A surface crowded with carboxylates poses an awkward problem for a binder. Aspartate and glutamate are well solvated, so covering them costs energy unless salt bridges or hydrogen bonds make up for the displaced water. This site on a BrnT family toxin from Rhodobium was such a surface, with hydrophobic side chains and exposed backbone scattered among its acids.

The target sequence was: MRFLESQEFPEFEWNERKSESNLEKHGFDFDDAISVFEQPHLVDPCDFPDEERLLAIGLLEGVEIAVIYTIRNQNCRVISARRARKNERRAYHQAIRWLEGEGQDRLGTGQKPDR

The starting minibinder, 92 residues long, was: QTLAEVLESVMRELRRELKKYFKSSDDYKRFANEFRREQRSKRLSARGKVEDFMEAVEDLYREKKVKMSEREYQRMLEKGEEFIERVDRAAQ

Predicted structure:
Amino acid sequence: MRFLESQEFPEFEWNERKSESNLEKHGFDFDDAISVFEQPHLVDPCDFPDEERLLAIGLLEGVEIAVIYTIRNQNCRVISARRARKNERRAYHQAIRWLEGEGQDRLGTGQKPDR
Amino acid sequence: QTLAEVLESVMRELRRELKKYFKSSDDYKRFANEFRREQRSKRLSARGKVEDFMEAVEDLYREKKVKMSEREYQRMLEKGEEFIERVDRAAQ
């Protein structure tokens, strides 16, 4: 599992009917969901035994979501998207806290609130 | 709400509204893929990202690449102005 600040794809692809269904079920479609790739997010290359699938955990308007995708000819094909599960949200926030602490250290503050 | 969350919300609303005026979902996806690639390389402020999108809307309208009436186009421009104000307020 790795943390990325962003990831670029030449194109995004998906089944449009699945995207419309996702909007009805979850309140966001795949065009909304892919915004996670422009922001800090976690990637898990082996969420299931299917090695072709990847899982991205990131925020959509402050809400943790999970995007299941594959890479086809360098393009991102979105397979499904949903709200993140508890353990996925926990992992995301742990990674964000670590990054914020690292960014604080890089900005030259010698003071950490609690040792 | 953070500036990033406000920007994301504004862009979602703009994209969803614009999509309605494309002849097909494939045409919209082609535009969206191209727009995302181009905007990513520009290093724009939050306000600048909304302005950049509205310039693309103007180009689509003038080039007749979307099925917008003049009234619908003017409404889209009004939304753009309102959303720029929202982003500006969040940036303060």
């Amino acid at each position: 599992m790795r943390f990325l600040e962003s990831q670029e794809f030449p194109e995004f692809e998906w089944n449009e009917r699945k995207s419309e269904s996702n909007l009805e079920k979850h309140g966001f479609d795949f065009d909304d969901a892919i915004s996670v790739f422009e922001q800090p997010h976690l990637v898990d290359p082996c969420d299931f035994p299917d090695e072709e699938r990847l899982l991205a955990i990131g925020l959509l308007e402050g809400v943790e979501i999970a995007v299941i995708y594959t890479i086809r000819n360098q393009n991102c094909r979105v397979i499904s998207a949903r709200r993140a599960r508890k353990n996925e949200r926990r992992a995301y926030h742990q990674a964000i806290r670590w990054l914020e602490g690292e960014g604080q250290d890089r900005l030259g503050t010698g003071q950490k609130p609690d040792r | 709400q953070t500036l990033a969350e406000v920007l994301e919300s504004v862009m979602r609303e703009l994209r969803r509204e614009l999509k309605k005026y494309f002849k097909s979902s494939d045409d919209y996806k082609r535009f969206a893929n191209e727009f995302r690639r181009e905007q990513r390389s520009k290093r724009l402020s939050a306000r600048g990202k909304v302005e950049d999108f509205m310039e693309a809307v103007e180009d689509l309208y003038r080039e007749k690449k979307v099925k917008m009436s003049e009234r619908e186009y003017q409404r889209m421009l009004e939304k753009g102005e309102e959303f720029i104000e929202r982003v500006d307020r969040a940036a303060q």

Nothing was measured experimentally: all structures and binding effects were computational predictions.

Two binder helices met the target. Helix 1 ran past target L60, E61 and G62 and offered arginines to target D31 and D32. Helix 2 followed the target segment from E8 to E16 and also reached target D31. Each candidate was built from the best design so far, called the reference, and compared with it. Below, residues belong to the binder unless marked as the target's.

The first candidate combined R12K, R37Q and R40Q. R12 had formed salt bridges with target D32 and E61, touched target L60 and hydrogen-bonded to the backbone of target G27, while R37 and R40 had paired with target E11 and E8, respectively. The set was flagged for a large predicted loss of affinity. K12 kept only the bridge to target E61 and a contact with target D32. Both glutamines still touched the target but could not form salt bridges, so removing positive charge from helix 2 was a plausible cause.

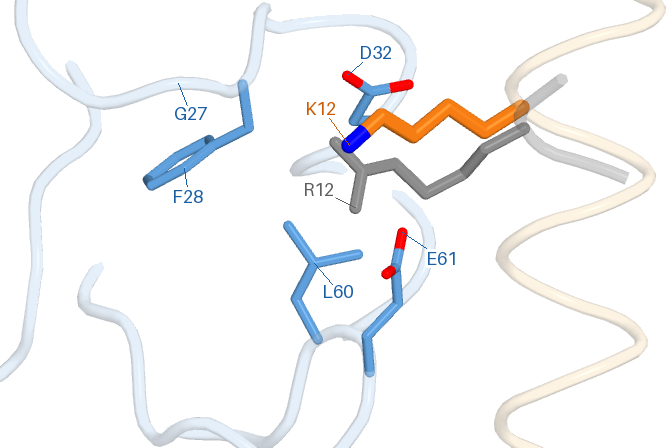
R12K is shown near target G27, D32, L60 and E61, with the old side chain gray, the new one orange and target residues blue. Dashes in these pictures mark polar contacts in a single prediction; the text goes by what most predictions agree on, which may be fewer bonds.

Next came E8D, R37I and R40Q. Binder E8 had hydrogen-bonded to target S35 and the backbone of target E61 while resting on target L60. R37, besides its salt bridge, had bonded to the backbone of target P10. The model predicted a much weaker interface. It could not place the binder reliably, so no new contacts could be read, although losing both arginines was again a reasonable suspect.

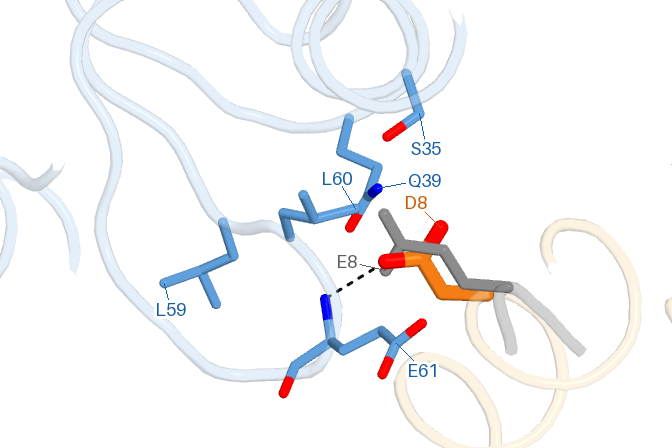
E8D is shown beside target S35, L60 and E61.

S9T and R12L changed two residues that had both touched target E61. Grafting them onto the reference left its predicted grip about the same, and they were not retained. T9 made no steady contact, while L12 lay against target D32, L60 and E61 without the arginine's polar bonds. Nonpolar packing may have compensated, helped by shifts elsewhere such as a new salt bridge from K19 to target D29.

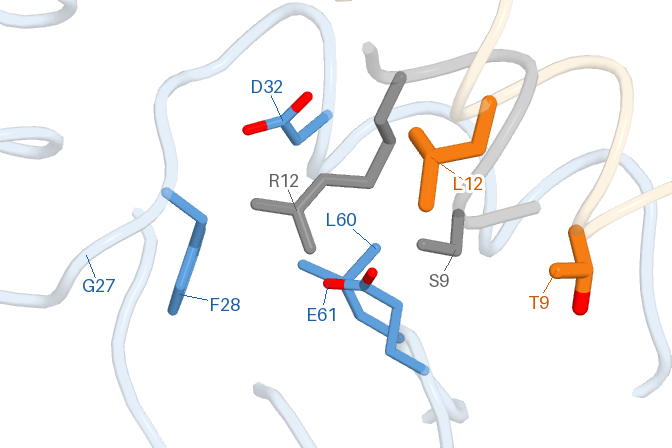
R12L and S9T are shown with target G27, D32, L60 and E61.

E8N altered the hydrogen-bonding partner of target S35, and came with E63S and S69T at positions lacking steady target contact. The prediction flagged a large drop in affinity. N8 touched only target Q39, and E5 lost contact with target E61. The shorter amide probably could not reproduce glutamate's hydrogen bonds, though the other replacements could have contributed.

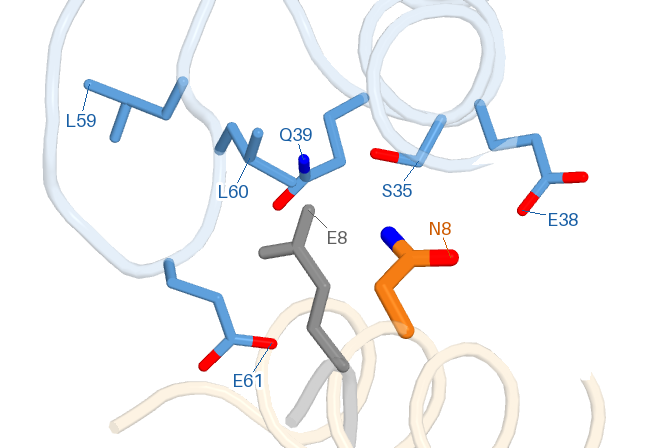
E8N is shown among target S35, Q39, L60 and E61.

Another candidate paired S25N with R36V. S25 had touched target E16, while R36 had lain across target F12 and I34 and bridged to target D31. According to the model, the pair greatly weakened the interface, and no dependable binding arrangement emerged. Arginine offers a long aliphatic stem and a charged tip, whereas valine has neither the reach nor the charge, making R36V the likelier cause.

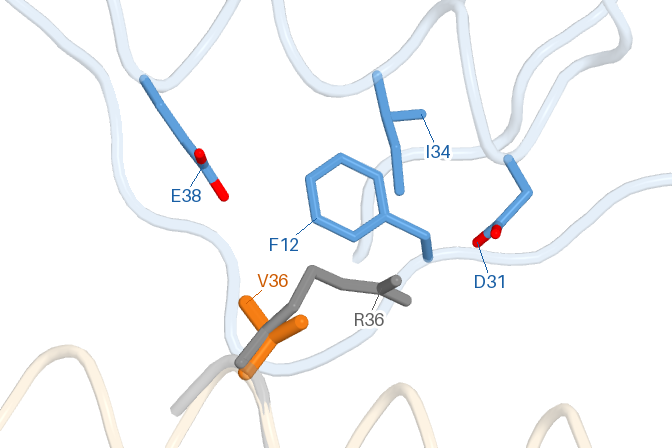
R36V is shown with target F12, D31 and I34.

N33Q, R37F and R40Y changed successive turns of helix 2. N33 had hydrogen-bonded to the backbone of target F12, and the arginines had paired with target E11 and E8. Adding these to the reference sharply loosened its predicted grip. The binder's position was too uncertain to assign contacts, but aromatic rings were presumably poor substitutes for cations beside those glutamates.

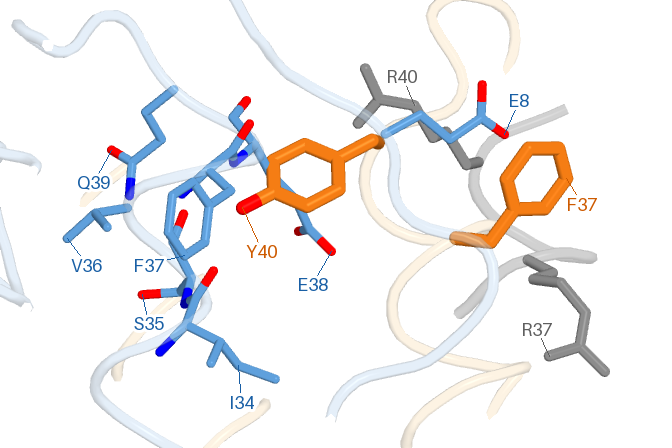
R37F and R40Y are laid onto the earlier design's pose, near target E8, I34 and E38.

The next replacements were E5I, S9G and Y28W. E5 and S9 had contacted the loop around target E61, and Y28 had both packed against and hydrogen-bonded to target D31. They were flagged for a predicted loss of affinity. I5 preserved its contacts, G9 only grazed target E61, and W28 kept the hydrogen bond without the packing. R12 also lost some packing, and K19 took over from R15 in bridging to target D31. A looser fit may have explained the result, perhaps compounded by glycine's poor helix propensity.

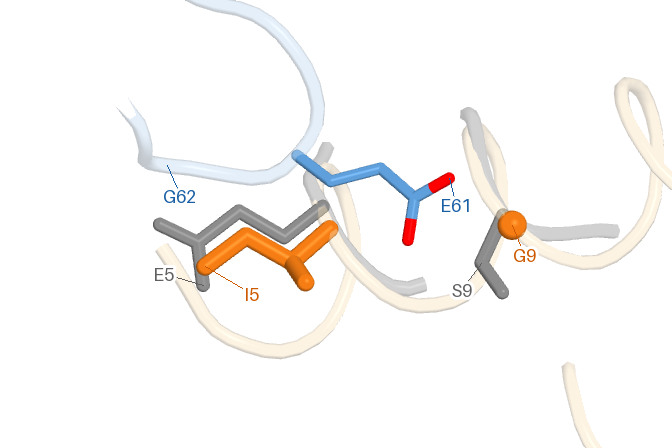
E5I and S9G are shown beside target E61 and G62.

E5D, R15E and K29R followed. E5 had rested on target E61 and G62, R15 had bridged to target D31 and D32, and K29 had engaged target W14 and E16. The modelled interface was far weaker, with no trustworthy placement of the binder. Repulsion between E15 and the target aspartates was a natural explanation, though R15E was not tested alone.

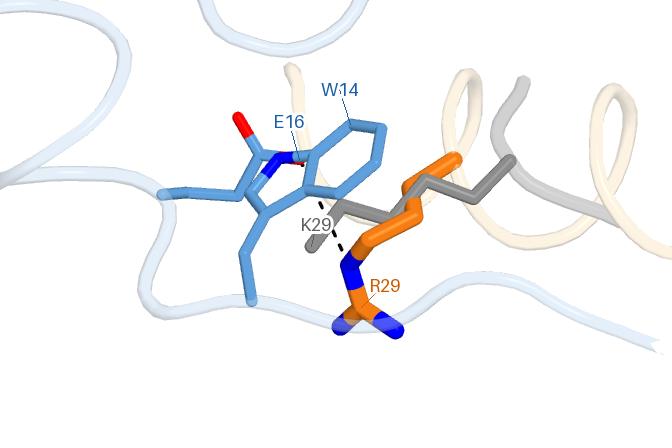
K29R is shown with target W14 and E16.

E8D returned alongside S9I, changing two neighbors that had touched target E61. Grafted onto the reference, they loosened its computed grip considerably. I9 still contacted target E61 and D8 still bonded to its backbone, but D8 no longer reached target S35 or L60. Because aspartate keeps the charge and is one methylene shorter, this suggested that length mattered at position 8.

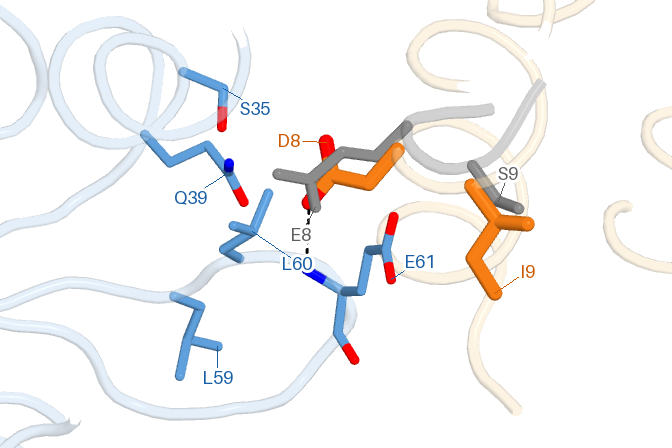
E8D and S9I are shown near target S35, L60 and E61.

E5A and N33Q involved both helices. E5 had touched target E61 and G62, while N33 had contacted target E11 and the backbone of target F12. A large predicted affinity loss was flagged. A5 had no steady contact, and Q33 kept the backbone bond but leaned on target F12 instead of E11. K29 lost its polar bonds, while R36 and R40 gained bridges to target E38. The longer amide may have shifted helix 2, although its effect could not be separated from that of E5A.

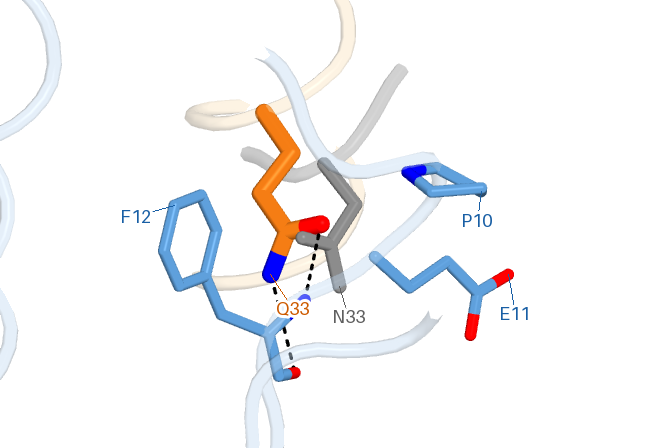
N33Q is shown along target P10, E11 and F12.

E8I and R40D replaced the binder's partners for target S35 and target E8, respectively. The model indicated a greatly weakened interface. I8 touched only target Q39, and D40 sat close to the like charge of target E8. Lost hydrogen bonds at one position and repulsion at the other probably both contributed.

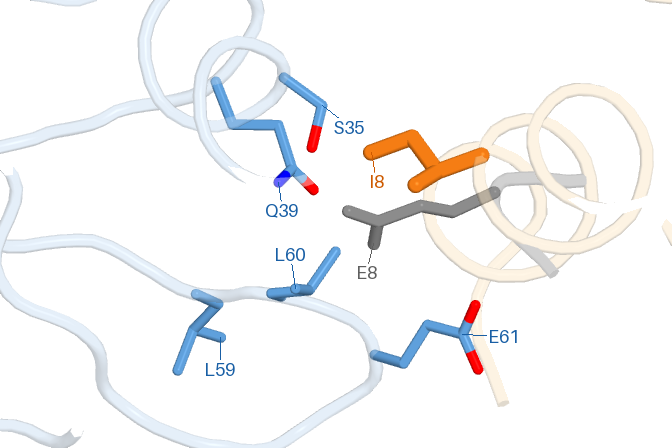
E8I is shown with target S35, Q39, L60 and E61.

K29M was tried with M76L. K29 had lain against target W14, hydrogen-bonded to its backbone and bridged to target E16, whereas M76 in helix 4 had no steady target contact. Grafting the pair onto the reference improved its predicted grip, and both were carried forward. M29 kept only the packing against target W14, and L76 stayed off the interface. Methionine may have suited the indole without lysine's desolvation cost, though M76L could have helped through the binder's own fold.

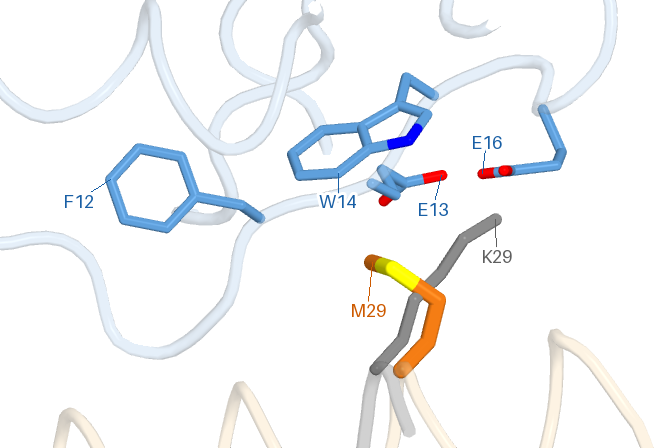
K29M is shown beside target W14 and E16.

On this new reference, R43D in a loop and E58K in helix 3 changed residues with no steady target contact. They were flagged for a predicted affinity gain, and both were kept. Neither new side chain engaged the target steadily, so the contacts did not explain the improvement.

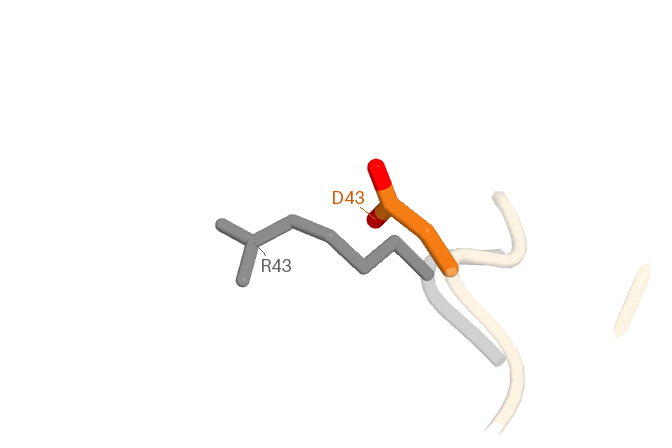
R43D is shown with no target residue close enough to be drawn.

E5Y and R15K came next. In the reference, E5 had touched target E61 and R15 had bridged to target D31 and D32. The model said that the pair weakened the interface. Y5 maintained its contact, but K15 merely brushed target D31, suggesting that lysine lacked the reach of arginine and its broad guanidinium group.

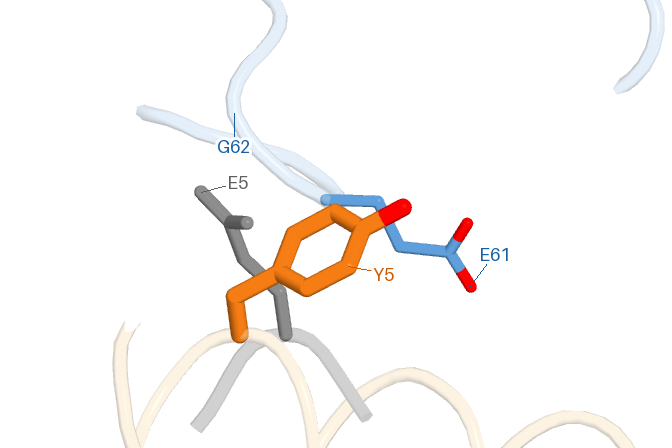
E5Y is shown next to target E61 and G62.

R16K and R37Q replaced two arginines. R16 had by then been touching target L23 and bridging to target D29 and D32, while R37 had held target E11 and the backbone of target P10. Adding the pair loosened the reference's predicted grip. K16 kept its bridges but lost target L23, and Q37 kept its backbone bond but lost the bridge. Either loss could have mattered, as each new residue did only part of the arginine's job.

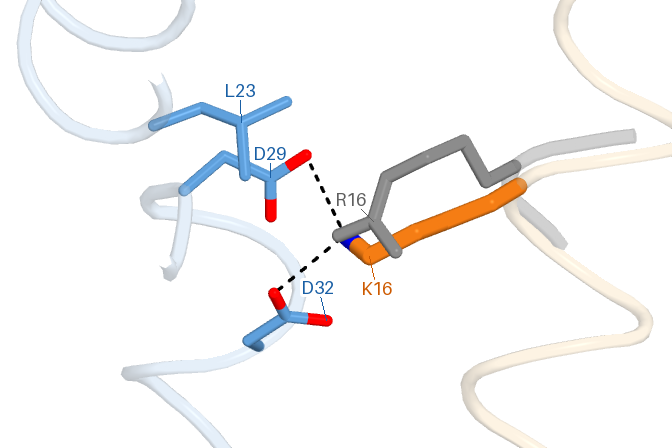
R16K is shown with target L23, D29 and D32.

E13Q, S25N and S41K were then combined. Of the old residues, only S25 had a steady partner, target E16. The prediction flagged a gain in affinity, and this candidate became the reference. N25 still touched target E16, while Q13 and K41 made no steady contacts. The contacts therefore offered little explanation, although a more positive net charge may have favored the acidic site. The result also strengthened the suspicion that R36V had caused the earlier loss in its pairing with S25N.

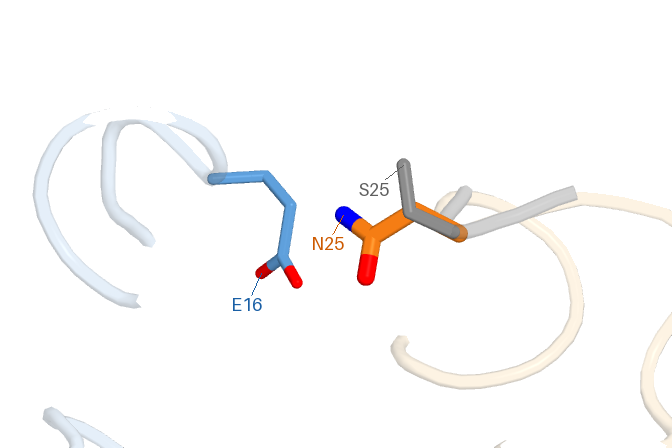
S25N is shown beside target E16.

R16H and N33S changed residues that had contacted target L23 and D32, and target E11 and F12, respectively. The model predicted a much weaker interface and could not settle on a reliable complex. Histidine is shorter than arginine and mostly neutral, and serine may not have reached the target backbone, so either could have been responsible.

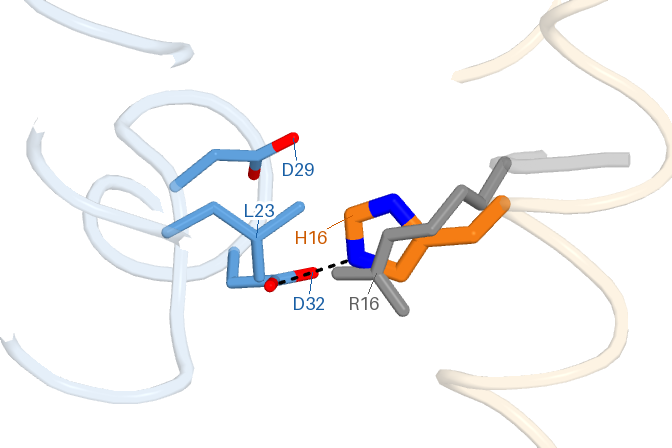
R16H is shown near target L23, D29 and D32.

The best design overall carried E13Q, S25N, K29M, S41K, R43D, E58K and M76L. It was predicted to bind far better than the starting design, with a confidently modelled interface.

Its sequence was: QTLAEVLESVMRQLRRELKKYFKSNDDYMRFANEFRREQRKKDLSARGKVEDFMEAVKDLYREKKVKMSEREYQRLLEKGEEFIERVDRAAQ

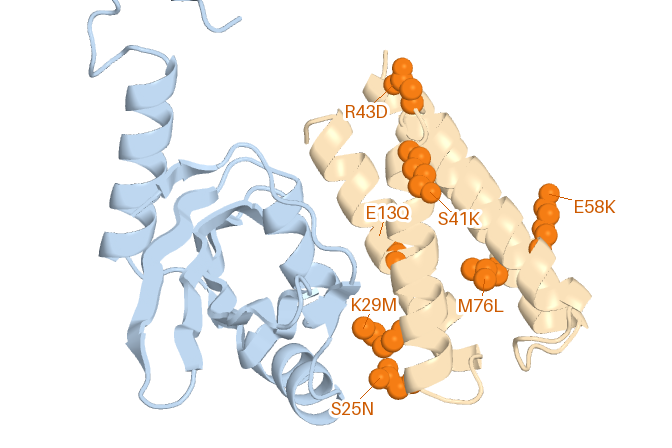
The whole final complex is shown with the target pale blue, the binder pale orange and the side chains that differ from the start as orange spheres.

Taken together, the predictions favored long cationic side chains facing the target's acids: R16 at target D32 and L23, R36 at target D31, F12 and I34, R37 at target E11 and P10, and R40 at target E8. They also favored arginine at position 15, although it made no steady contact in the final model. Polar groups appeared to need a particular length, with glutamate at position 8 reaching target S35 and the backbone of target E61, and asparagine at 33 meeting the backbone of target F12. Tyrosine at 28 against target D31 and methionine at 29 against target W14 supplied further packing, while position 12 accepted leucine in the one combination tested.

The predictions disfavored acids at positions 15 and 40, shorter or neutral substitutes for the helix 2 arginines, and changes of length at positions 8 and 33. Because replacements always came in groups, these preferences remained inferences, but they pointed toward a binder with ample positive charge and side chains long enough both to pack against the target and to reach its polar groups.